The surface covered by this nanobody is a helical face and the neighbouring strands of an ACT domain-containing protein from Terriglobus. Helices present mainly side chains to a partner, while a strand can also offer its backbone for hydrogen bonding. Every structure and every effect on binding described here comes from computer prediction, and none is measured.

The target sequence is: MTWTFELSATQTHLFFQRVLQVFETQRVNIRSFTGESSQNTITITVRFDCEVQHAYRIEALLHRLSGMDTITVQCHP

The starting nanobody (VHH) sequence is: EVQLVESGGGLVQPGGSLRLSCVGSGRISDVIFMGWYRQAPGQEPEFLARIYSNGKINYADSVKGRFTISRDLAKSTVYLQMDYLKPEDTAVYYCNALDRRNLEYAWGQGTQVTVSS

Predicted starting complex, target first:
């Protein structure tokens, strides 16, 4: 299954790197990673493939990152 | 650990409304958010809405303007008000929460919502 995560966050130190590290430690291949930093806000869109339970685990890990505000999750069969 | 119990599902005509309730218990004060997903037969789970412990709310675009999430902190309860229901809203609706301590999801057993004339 392909997932799209849209992350909205407050600017914090190394935020892009910390998001990427979550995917690396979970051994999940990223299809695309698009990020935009504007004033004090970061938005990131990540597309990747994994099973439902693994995607939920990744979402949980992302929610613990400093600066994370909200995550919108979409599954594409 | 966190436990969740949904209620309020049922049969409703198109254009009608339902309010779902999710009562949380256990270590409910340690969650990052409580929210709602739904799953129709043969489809993957769909995120609908969540309310974070700090009060921030996030909705899926598909339900903005029709669904409203709210909470009663004293009762450890989260609500999903669903208005202008359509046949495509037919699904099992699940309450969930993300436990901050162990990073595990808690899920209810689900409540069926059927929208049909």
């Amino acid at each position: 299954m392909t997932w799209t995560f849209e992350l909205s966050a407050t600017q914090t130190h190394l935020f892009f790197q910390r998001v990427l590290q979550v995917f690396e430690t979970q051994r999940v291949n990223i299809r695309s990673f698009t990020g935009e930093s504007s004033q004090n806000t970061i938005t990131i869109t990540v597309r990747f493939d994994c099973e439902v339970q693994h995607a939920y685990r990744i979402e949980a890990l992302l929610h613990r990152l400093s600066g994370m505000d909200t995550i919108t999750v979409q599954c594409h069969p | 650990e966190v436990q969740l119990v949904e209620s309020g599902g049922g049969l409703v005509q198109p254009g009608g409304s339902l309010r779902l309730s999710c009562v949380g218990s256990g270590r409910i004060s340690d969650v990052i958010f409580m929210g709602w997903y739904r799953q129709a037969p043969g489809q993957e789970p769909e995120f609908l809405a969540r309310i974070y412990s700090n009060g921030k709310i996030n909705y899926a675009d598909s339900v903005k303007g029709r669904f409203t999430i709210s909470r009663d902190l004293a009762k450890s309860t989260v609500y999903l008000q669903m208005d202008y229901l359509k046949p495509e809203d037919t699904a099992v609706y699940y309450c969930n929460a993300l436990d901050r301590r162990n990073l595990e999801y808690a899920w209810g057993q689900g409540t069926q919502v059927t929208v049909s004339s």

Residues are numbered sequentially along each chain, without an antibody numbering scheme, and substitutions are always in the binder. Each variant is built on, and compared with, the working design, the best one so far. At first this is the starting nanobody, which has no reliably modelled position on the target.

The first variant changes Leu103 to Gln in CDR3 and is predicted to bind worse. A polar amide replaces a hydrophobic side chain of similar size, but neither design docks convincingly, so contacts cannot explain the difference. The starting sequence remains the working design.

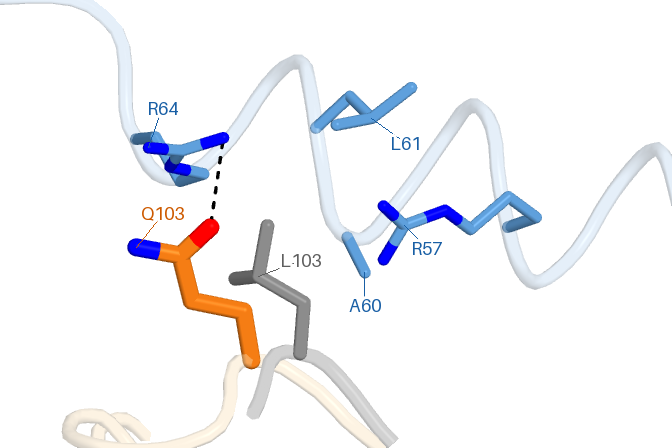
Leu103 to Gln near target Arg57, Ala60, Leu61 and Arg64, with the old side chain gray, the new one orange and target residues blue. These views use one predicted model apiece and draw its polar contacts as dashes; the description keeps to bonds found in a majority of the models.

The next variant combines Phe33 to Tyr in CDR1, Tyr52 to Val in CDR2, and Arg100 to Asp and Leu103 to Ala in CDR3. Predicted binding is weaker. The set adds a hydroxyl, shrinks two side chains and reverses a charge, but with the placement still uncertain, no single substitution can be blamed. None is kept.

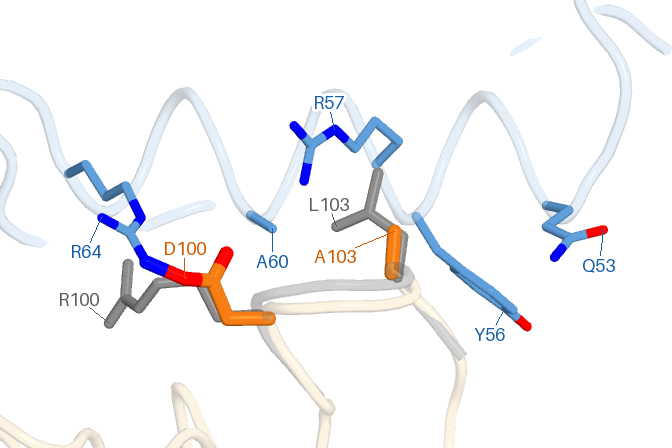
Leu103 to Ala and Arg100 to Asp near target Tyr56, Arg57, Ala60 and Arg64, with the old binder laid onto the new pose.

Tyr59 to Arg in CDR2, together with Arg101 to Glu, Leu103 to Gln and Glu104 to Asp in CDR3, is predicted to boost binding. A defined interface now appears. Binder Asp104 forms a salt bridge with target Arg57, while Gln103 hydrogen-bonds to that arginine and rests against target Leu61. Glu101 only grazes target Arg64, and the binder's Arg59 makes no consistent contact. A more acidic CDR3 plausibly suits this arginine-bearing helix, although the credit belongs to the set, since Gln103 alone did not help. All four substitutions enter the working design.

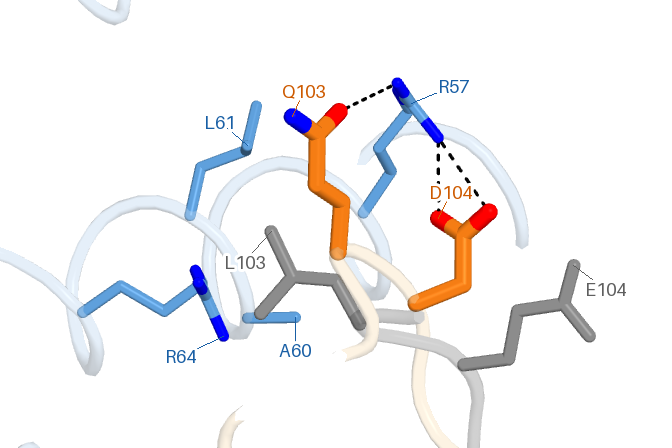
Leu103 to Gln and Glu104 to Asp beside target Arg57, Ala60, Leu61 and Arg64.

Changing Asn58 to Leu in CDR2 is predicted to diminish binding. The asparagine lies against target Thr70 and hydrogen-bonds to target Thr72 and the backbone of target Ile71. Leucine is about the same size but cannot make these bonds, which may be why the variant no longer docks reliably. Asn58 stays.

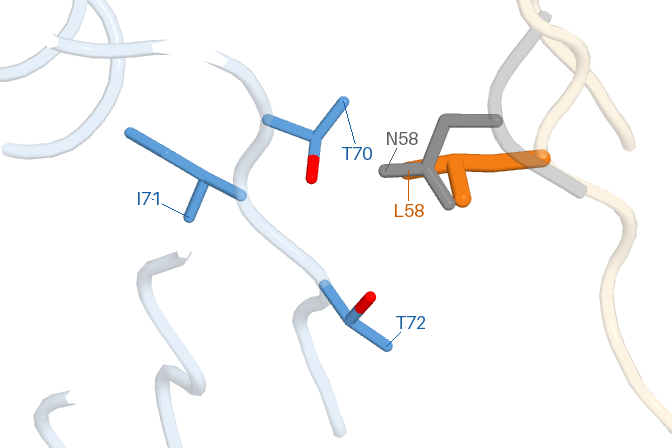
Asn58 to Leu beside target Thr70, Ile71 and Thr72.

A variant carrying Tyr52 to Phe, Arg100 to Ile, Asn102 to Asp and Tyr105 to Trp is predicted to bind much worse. In the working design, binder Tyr52 hydrogen-bonds to target His63 and packs against it and Thr70. Binder Tyr105 hydrogen-bonds to target Glu59 and His63, and the backbone at binder positions 100 and 102 bonds to target Arg64. The variant has no dependable placement. Losing both tyrosine hydroxyls is a plausible cause, but the effects cannot be separated, and the set is dropped.

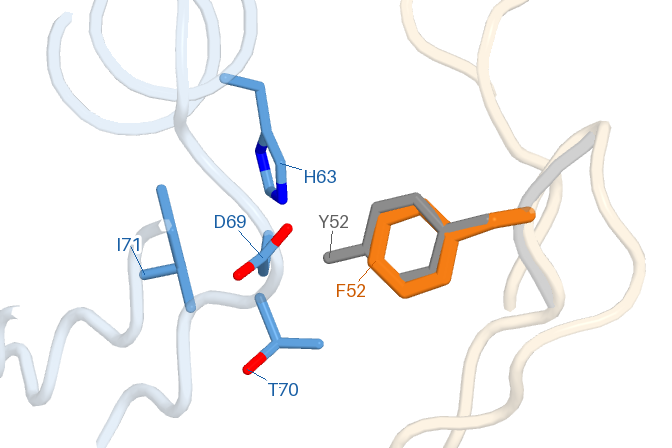
Tyr52 to Phe near target His63, Asp69, Thr70 and Ile71, with the variant laid onto the earlier design's pose.

With Tyr105 to His in CDR3, predicted binding is about the same. Histidine keeps the hydrogen bond to target Glu59, gives up contact with target Ala60 and His63, and instead packs against target Tyr56 and bonds to its backbone. Elsewhere, binder Lys56 gains a salt bridge to target Asp69, and binder Ile32 and Phe47 gain packing, but the Asp104 salt bridge and the Asn102 backbone bond disappear. Gains and losses seem to cancel, and the working design keeps Tyr105.

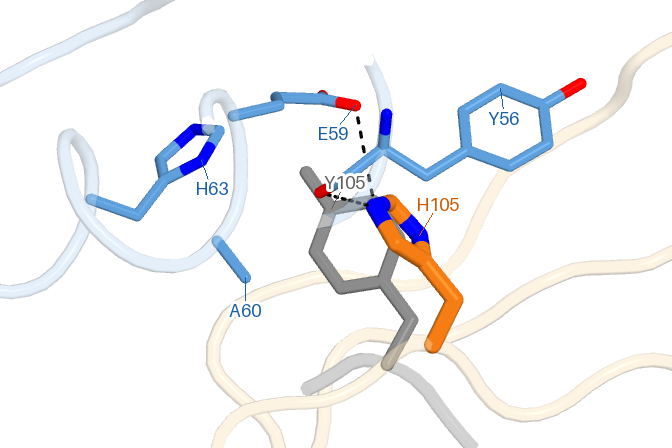
Tyr105 to His among target Tyr56, Glu59, Ala60 and His63.

On its own, Asn102 to Asp in CDR3 is predicted to boost binding. Both residues use their backbone to hydrogen-bond to target Arg64, so direct contacts do not explain the gain. The added negative charge may favor approach to the target's arginines or help shape the loop. Asp102, earlier part of a discarded set, joins the working design.

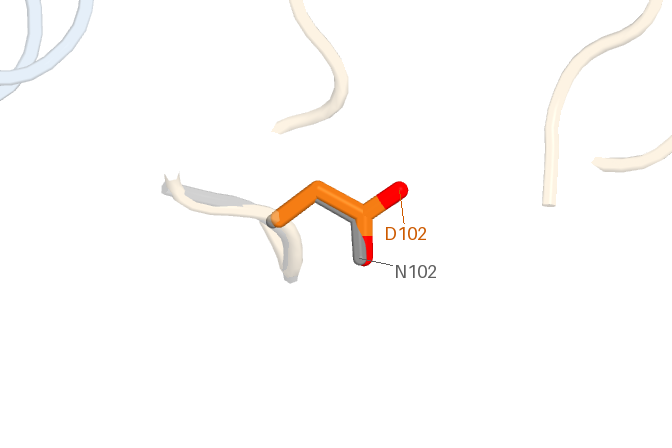
Asn102 to Asp, with no target residue close enough to be drawn.

Phe33 to Arg, Tyr52 to Phe, Asp104 to Glu and Tyr105 to Trp together make predicted binding much weaker. The model can no longer settle on a placement. All four binder positions had contacts: Phe33, Tyr52 and Tyr105 with target His63, and Asp104 with target Arg57. Disturbing so much around the histidine may be the problem. Phe52 and Trp105 have again appeared together, so their effects remain entangled, and nothing is carried forward.

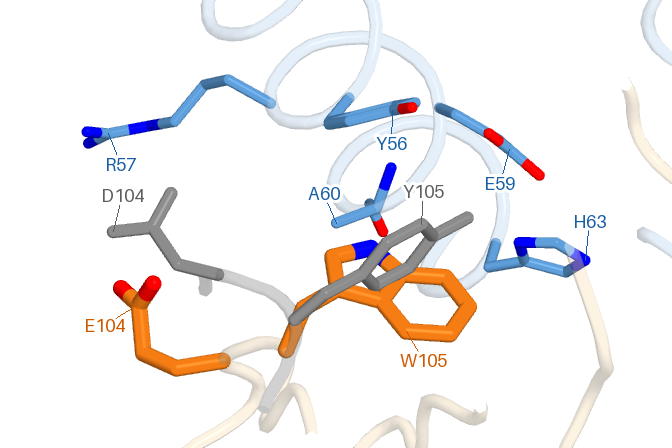
Tyr105 to Trp and Asp104 to Glu near target Tyr56, Arg57, Glu59 and His63, with the variant laid onto the earlier design's pose.

Within CDR3, the combination of Asp99 to Pro, Gln103 to Leu, Asp104 to Glu and Tyr105 to His leaves predicted binding essentially unchanged. Pro99 loses a marginal contact with target Arg64, and Glu104, despite keeping the charge, loses the salt bridge to target Arg57. Leu103 packs against target Arg64 as well as Leu61, and His105 again turns to target Tyr56. At target His63, packing by binder Ile32 replaces that by Arg50. The new contacts may offset the lost ones, and the working design stays as it is.

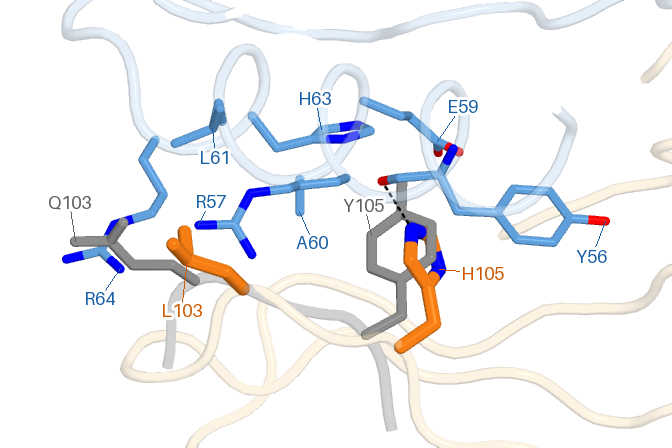
Tyr105 to His and Gln103 to Leu along target Tyr56, Arg57, Glu59, Leu61, His63 and Arg64.

Tyr52 to Arg, a single substitution in CDR2, is predicted to diminish binding greatly. The tyrosine spans the target's helix and strand, packing against His63 and Thr70 and hydrogen-bonding to His63 and the Ile71 backbone. With arginine, the binder has no reliable docking position. A flexible, charged chain probably cannot stand in for a flat ring with a precisely placed hydroxyl, and it is not kept.

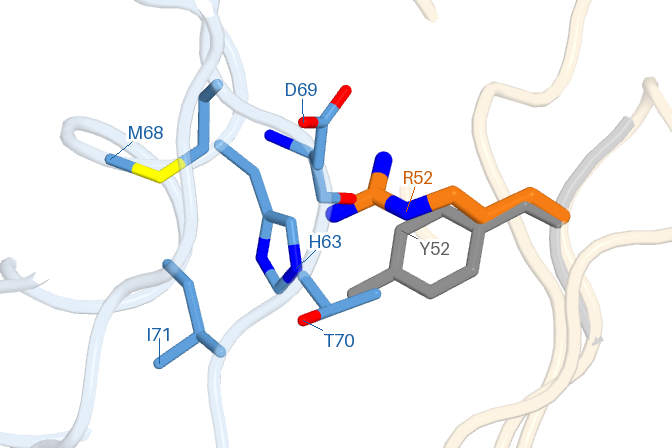
Tyr52 to Arg near target His63, Asp69, Thr70 and Ile71, with the variant laid onto the earlier design's pose.

The variant with Tyr52 to Lys is predicted to bind far worse. Lysine hydrogen-bonds to the backbone of target Asp69 but reproduces none of the tyrosine's contacts. Although binder Tyr105 gains packing on target Tyr56, Asn58 loses its bonds to the target strand and Leu98 leaves target His63. This suggests that Tyr52, which is retained, also holds other parts of the interface in place.

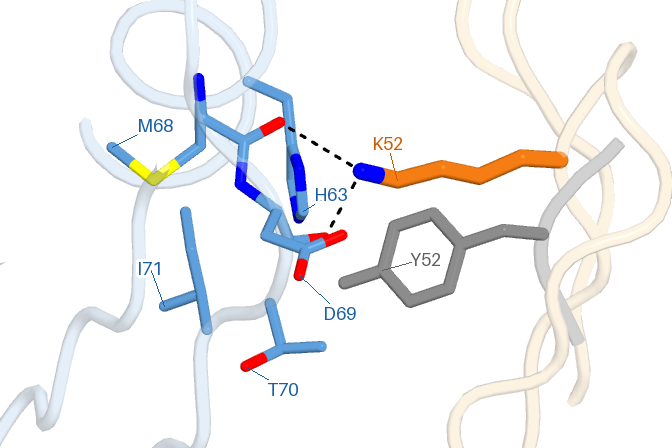
Tyr52 to Lys beside target His63, Met68, Asp69, Thr70 and Ile71.

When Tyr105 is changed to Gln, predicted binding is much stronger. Glutamine hydrogen-bonds to target Glu59 and the backbone of target Tyr56, giving up the tyrosine's packing and its bond to target His63. Binder Gln103 also leaves target Leu61. Histidine reached the same hydrogen-bond partners without a net gain, so those bonds are not the whole explanation. A slim, flexible amide may make them while preserving the Asp104 salt bridge, which the histidine variant lost. Gln105 becomes part of the working design.

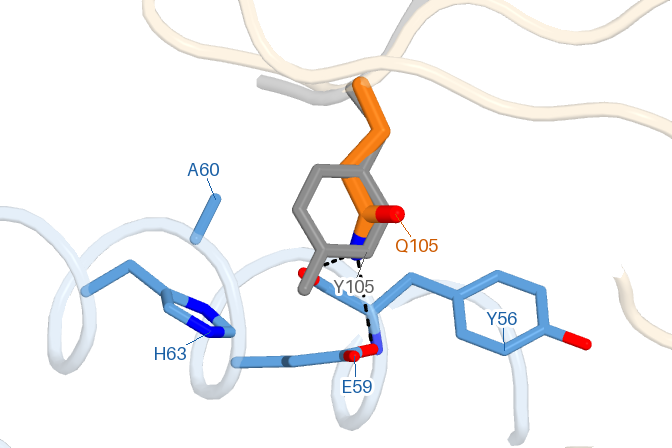
Tyr105 to Gln among target Tyr56, Glu59, Ala60 and His63.

Asn58 to Met is predicted to diminish binding sharply. Methionine still touches target Thr70 but makes no hydrogen bonds to the strand. Binder Phe47 also loses its packing on target Thr72 and Val73, and Arg50 its packing on target His63, while Glu44 picks up a contact with target Met1. As with leucine, a nonpolar side chain seems unable to anchor this edge of the interface, so the asparagine remains.

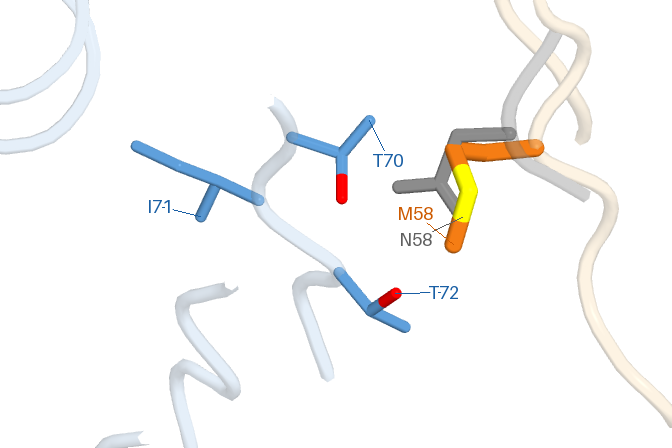
Asn58 to Met beside target Thr70, Ile71 and Thr72.

Changing the binder's Arg59 to Tyr restores the starting residue and has little effect on predicted binding. Neither side chain engages the target consistently. This suggests that the earlier gain from four simultaneous substitutions came mainly from those in CDR3. The working design keeps Arg59.

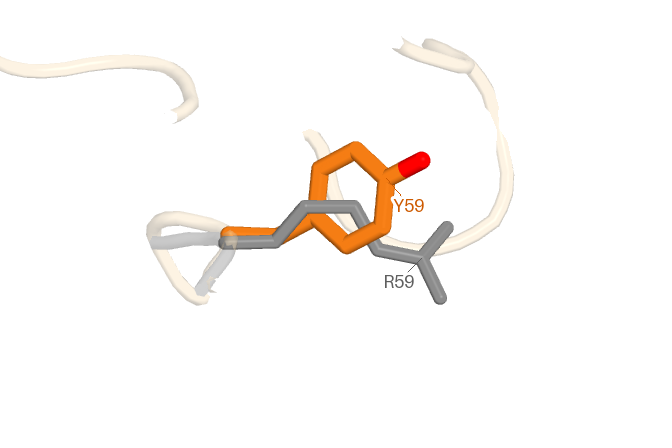
Arg59 to Tyr, with no target residue close enough to be drawn.

With Asn58 to Asp, the nanobody is predicted to bind much worse. Aspartate packs against target Thr70 and Thr72 and hydrogen-bonds to Thr72, including its backbone, but the bond to the target Ile71 backbone is gone. Asparagine can donate a hydrogen bond to a backbone carbonyl, which charged aspartate, like leucine and methionine, cannot. That donor is probably what matters, and partly burying a charge may add a cost. Asn58 is kept.

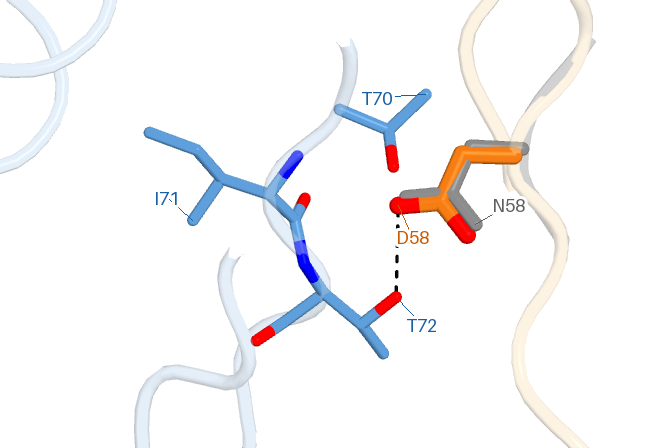
Asn58 to Asp beside target Thr70, Ile71 and Thr72.

Another variant brings together Tyr52 to Trp, Leu98 to Val, Arg100 to Tyr and Asp104 to Asn, and its predicted binding is far weaker. It cannot be placed on the target with confidence. Tryptophan is bulkier than Tyr52 and lacks its hydroxyl, valine shortens a side chain that packs against target Ala60 and His63, and asparagine removes the charge paired with target Arg57. Arg100 had bonded to target Arg64 through its backbone. Any of these changes could contribute, and none is adopted.

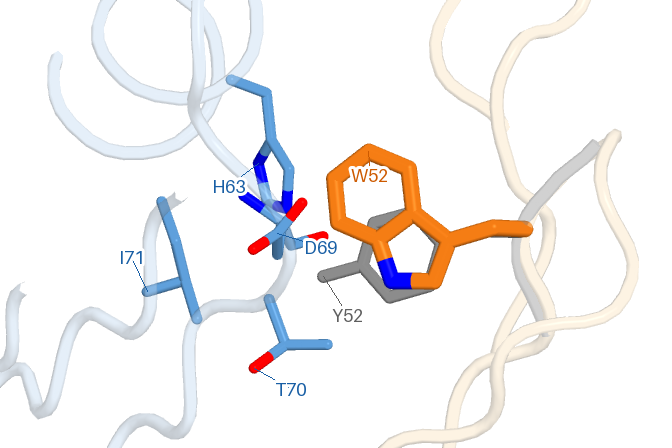
Tyr52 to Trp near target His63, Asp69, Thr70 and Ile71, with the variant laid onto the earlier design's pose.

Asp99 to Gln in CDR3 is predicted to diminish binding greatly. The backbone of Asp99 hydrogen-bonds to target Arg64 in the working design, whereas Gln99 has no lasting contact and the nanobody docks differently. Aspartate may support the loop's shape or charge. However, proline was tolerated here in an earlier combination, when this position hardly reached the target, so the requirement may depend on the surrounding loop. Asp99 stays.

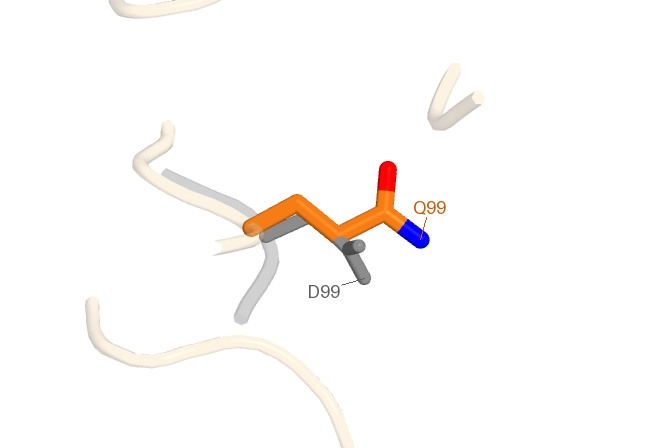
Asp99 to Gln, with the old binder laid onto the new pose and no target residue close enough to be drawn.

The best design overall carries Tyr59 to Arg, Arg101 to Glu, Asn102 to Asp, Leu103 to Gln, Glu104 to Asp and Tyr105 to Gln. It is predicted to bind far better than the starting nanobody, and its interface is modelled with confidence.

Its sequence is: EVQLVESGGGLVQPGGSLRLSCVGSGRISDVIFMGWYRQAPGQEPEFLARIYSNGKINRADSVKGRFTISRDLAKSTVYLQMDYLKPEDTAVYYCNALDREDQDQAWGQGTQVTVSS

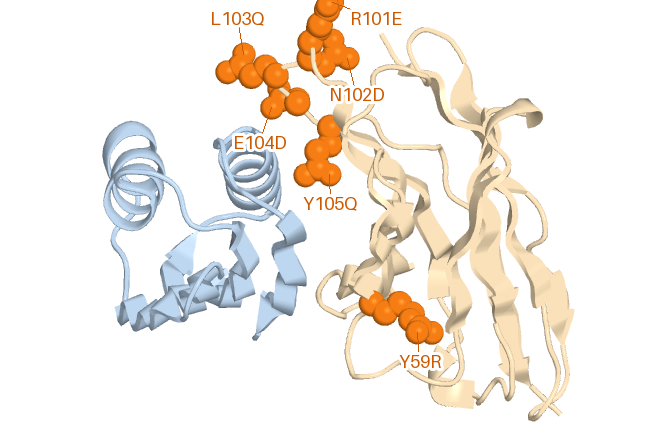
The whole final complex, with the target pale blue, the binder pale orange and side chains that differ from the start as orange spheres.

Where the target's helix meets its strand, the predictions favor side chains that both pack and hydrogen-bond: tyrosine at binder position 52, linking target His63 to Thr70 and Ile71, and asparagine at 58, bonding to target Ile71 and Thr72. Binder Phe33, Arg50 and Leu98 also surround target His63, with Arg50 forming a salt bridge to target Glu59. The framework extends the interface, with binder Tyr37 and Trp107 on target Tyr56, Phe47 on the strand, Pro45 on target Val52 and Glu44 at the target's C-terminus, though none of these framework positions was varied.

Along the helix, the predictions favor glutamine at binder position 105, reaching target Glu59 and the Tyr56 backbone, and an acidic CDR3. In that loop, Asp104 pairs with target Arg57, while the backbone of Asp99, Arg100 and Asp102 holds target Arg64. Binder position 59 accepts either arginine or tyrosine. The substitutions to avoid, on these predictions, are long basic side chains at 52, nonpolar or acidic ones at 58, and glutamine at 99. Phenylalanine or tryptophan at 52 and tryptophan at 105 are also suspect, although they appear only in combinations.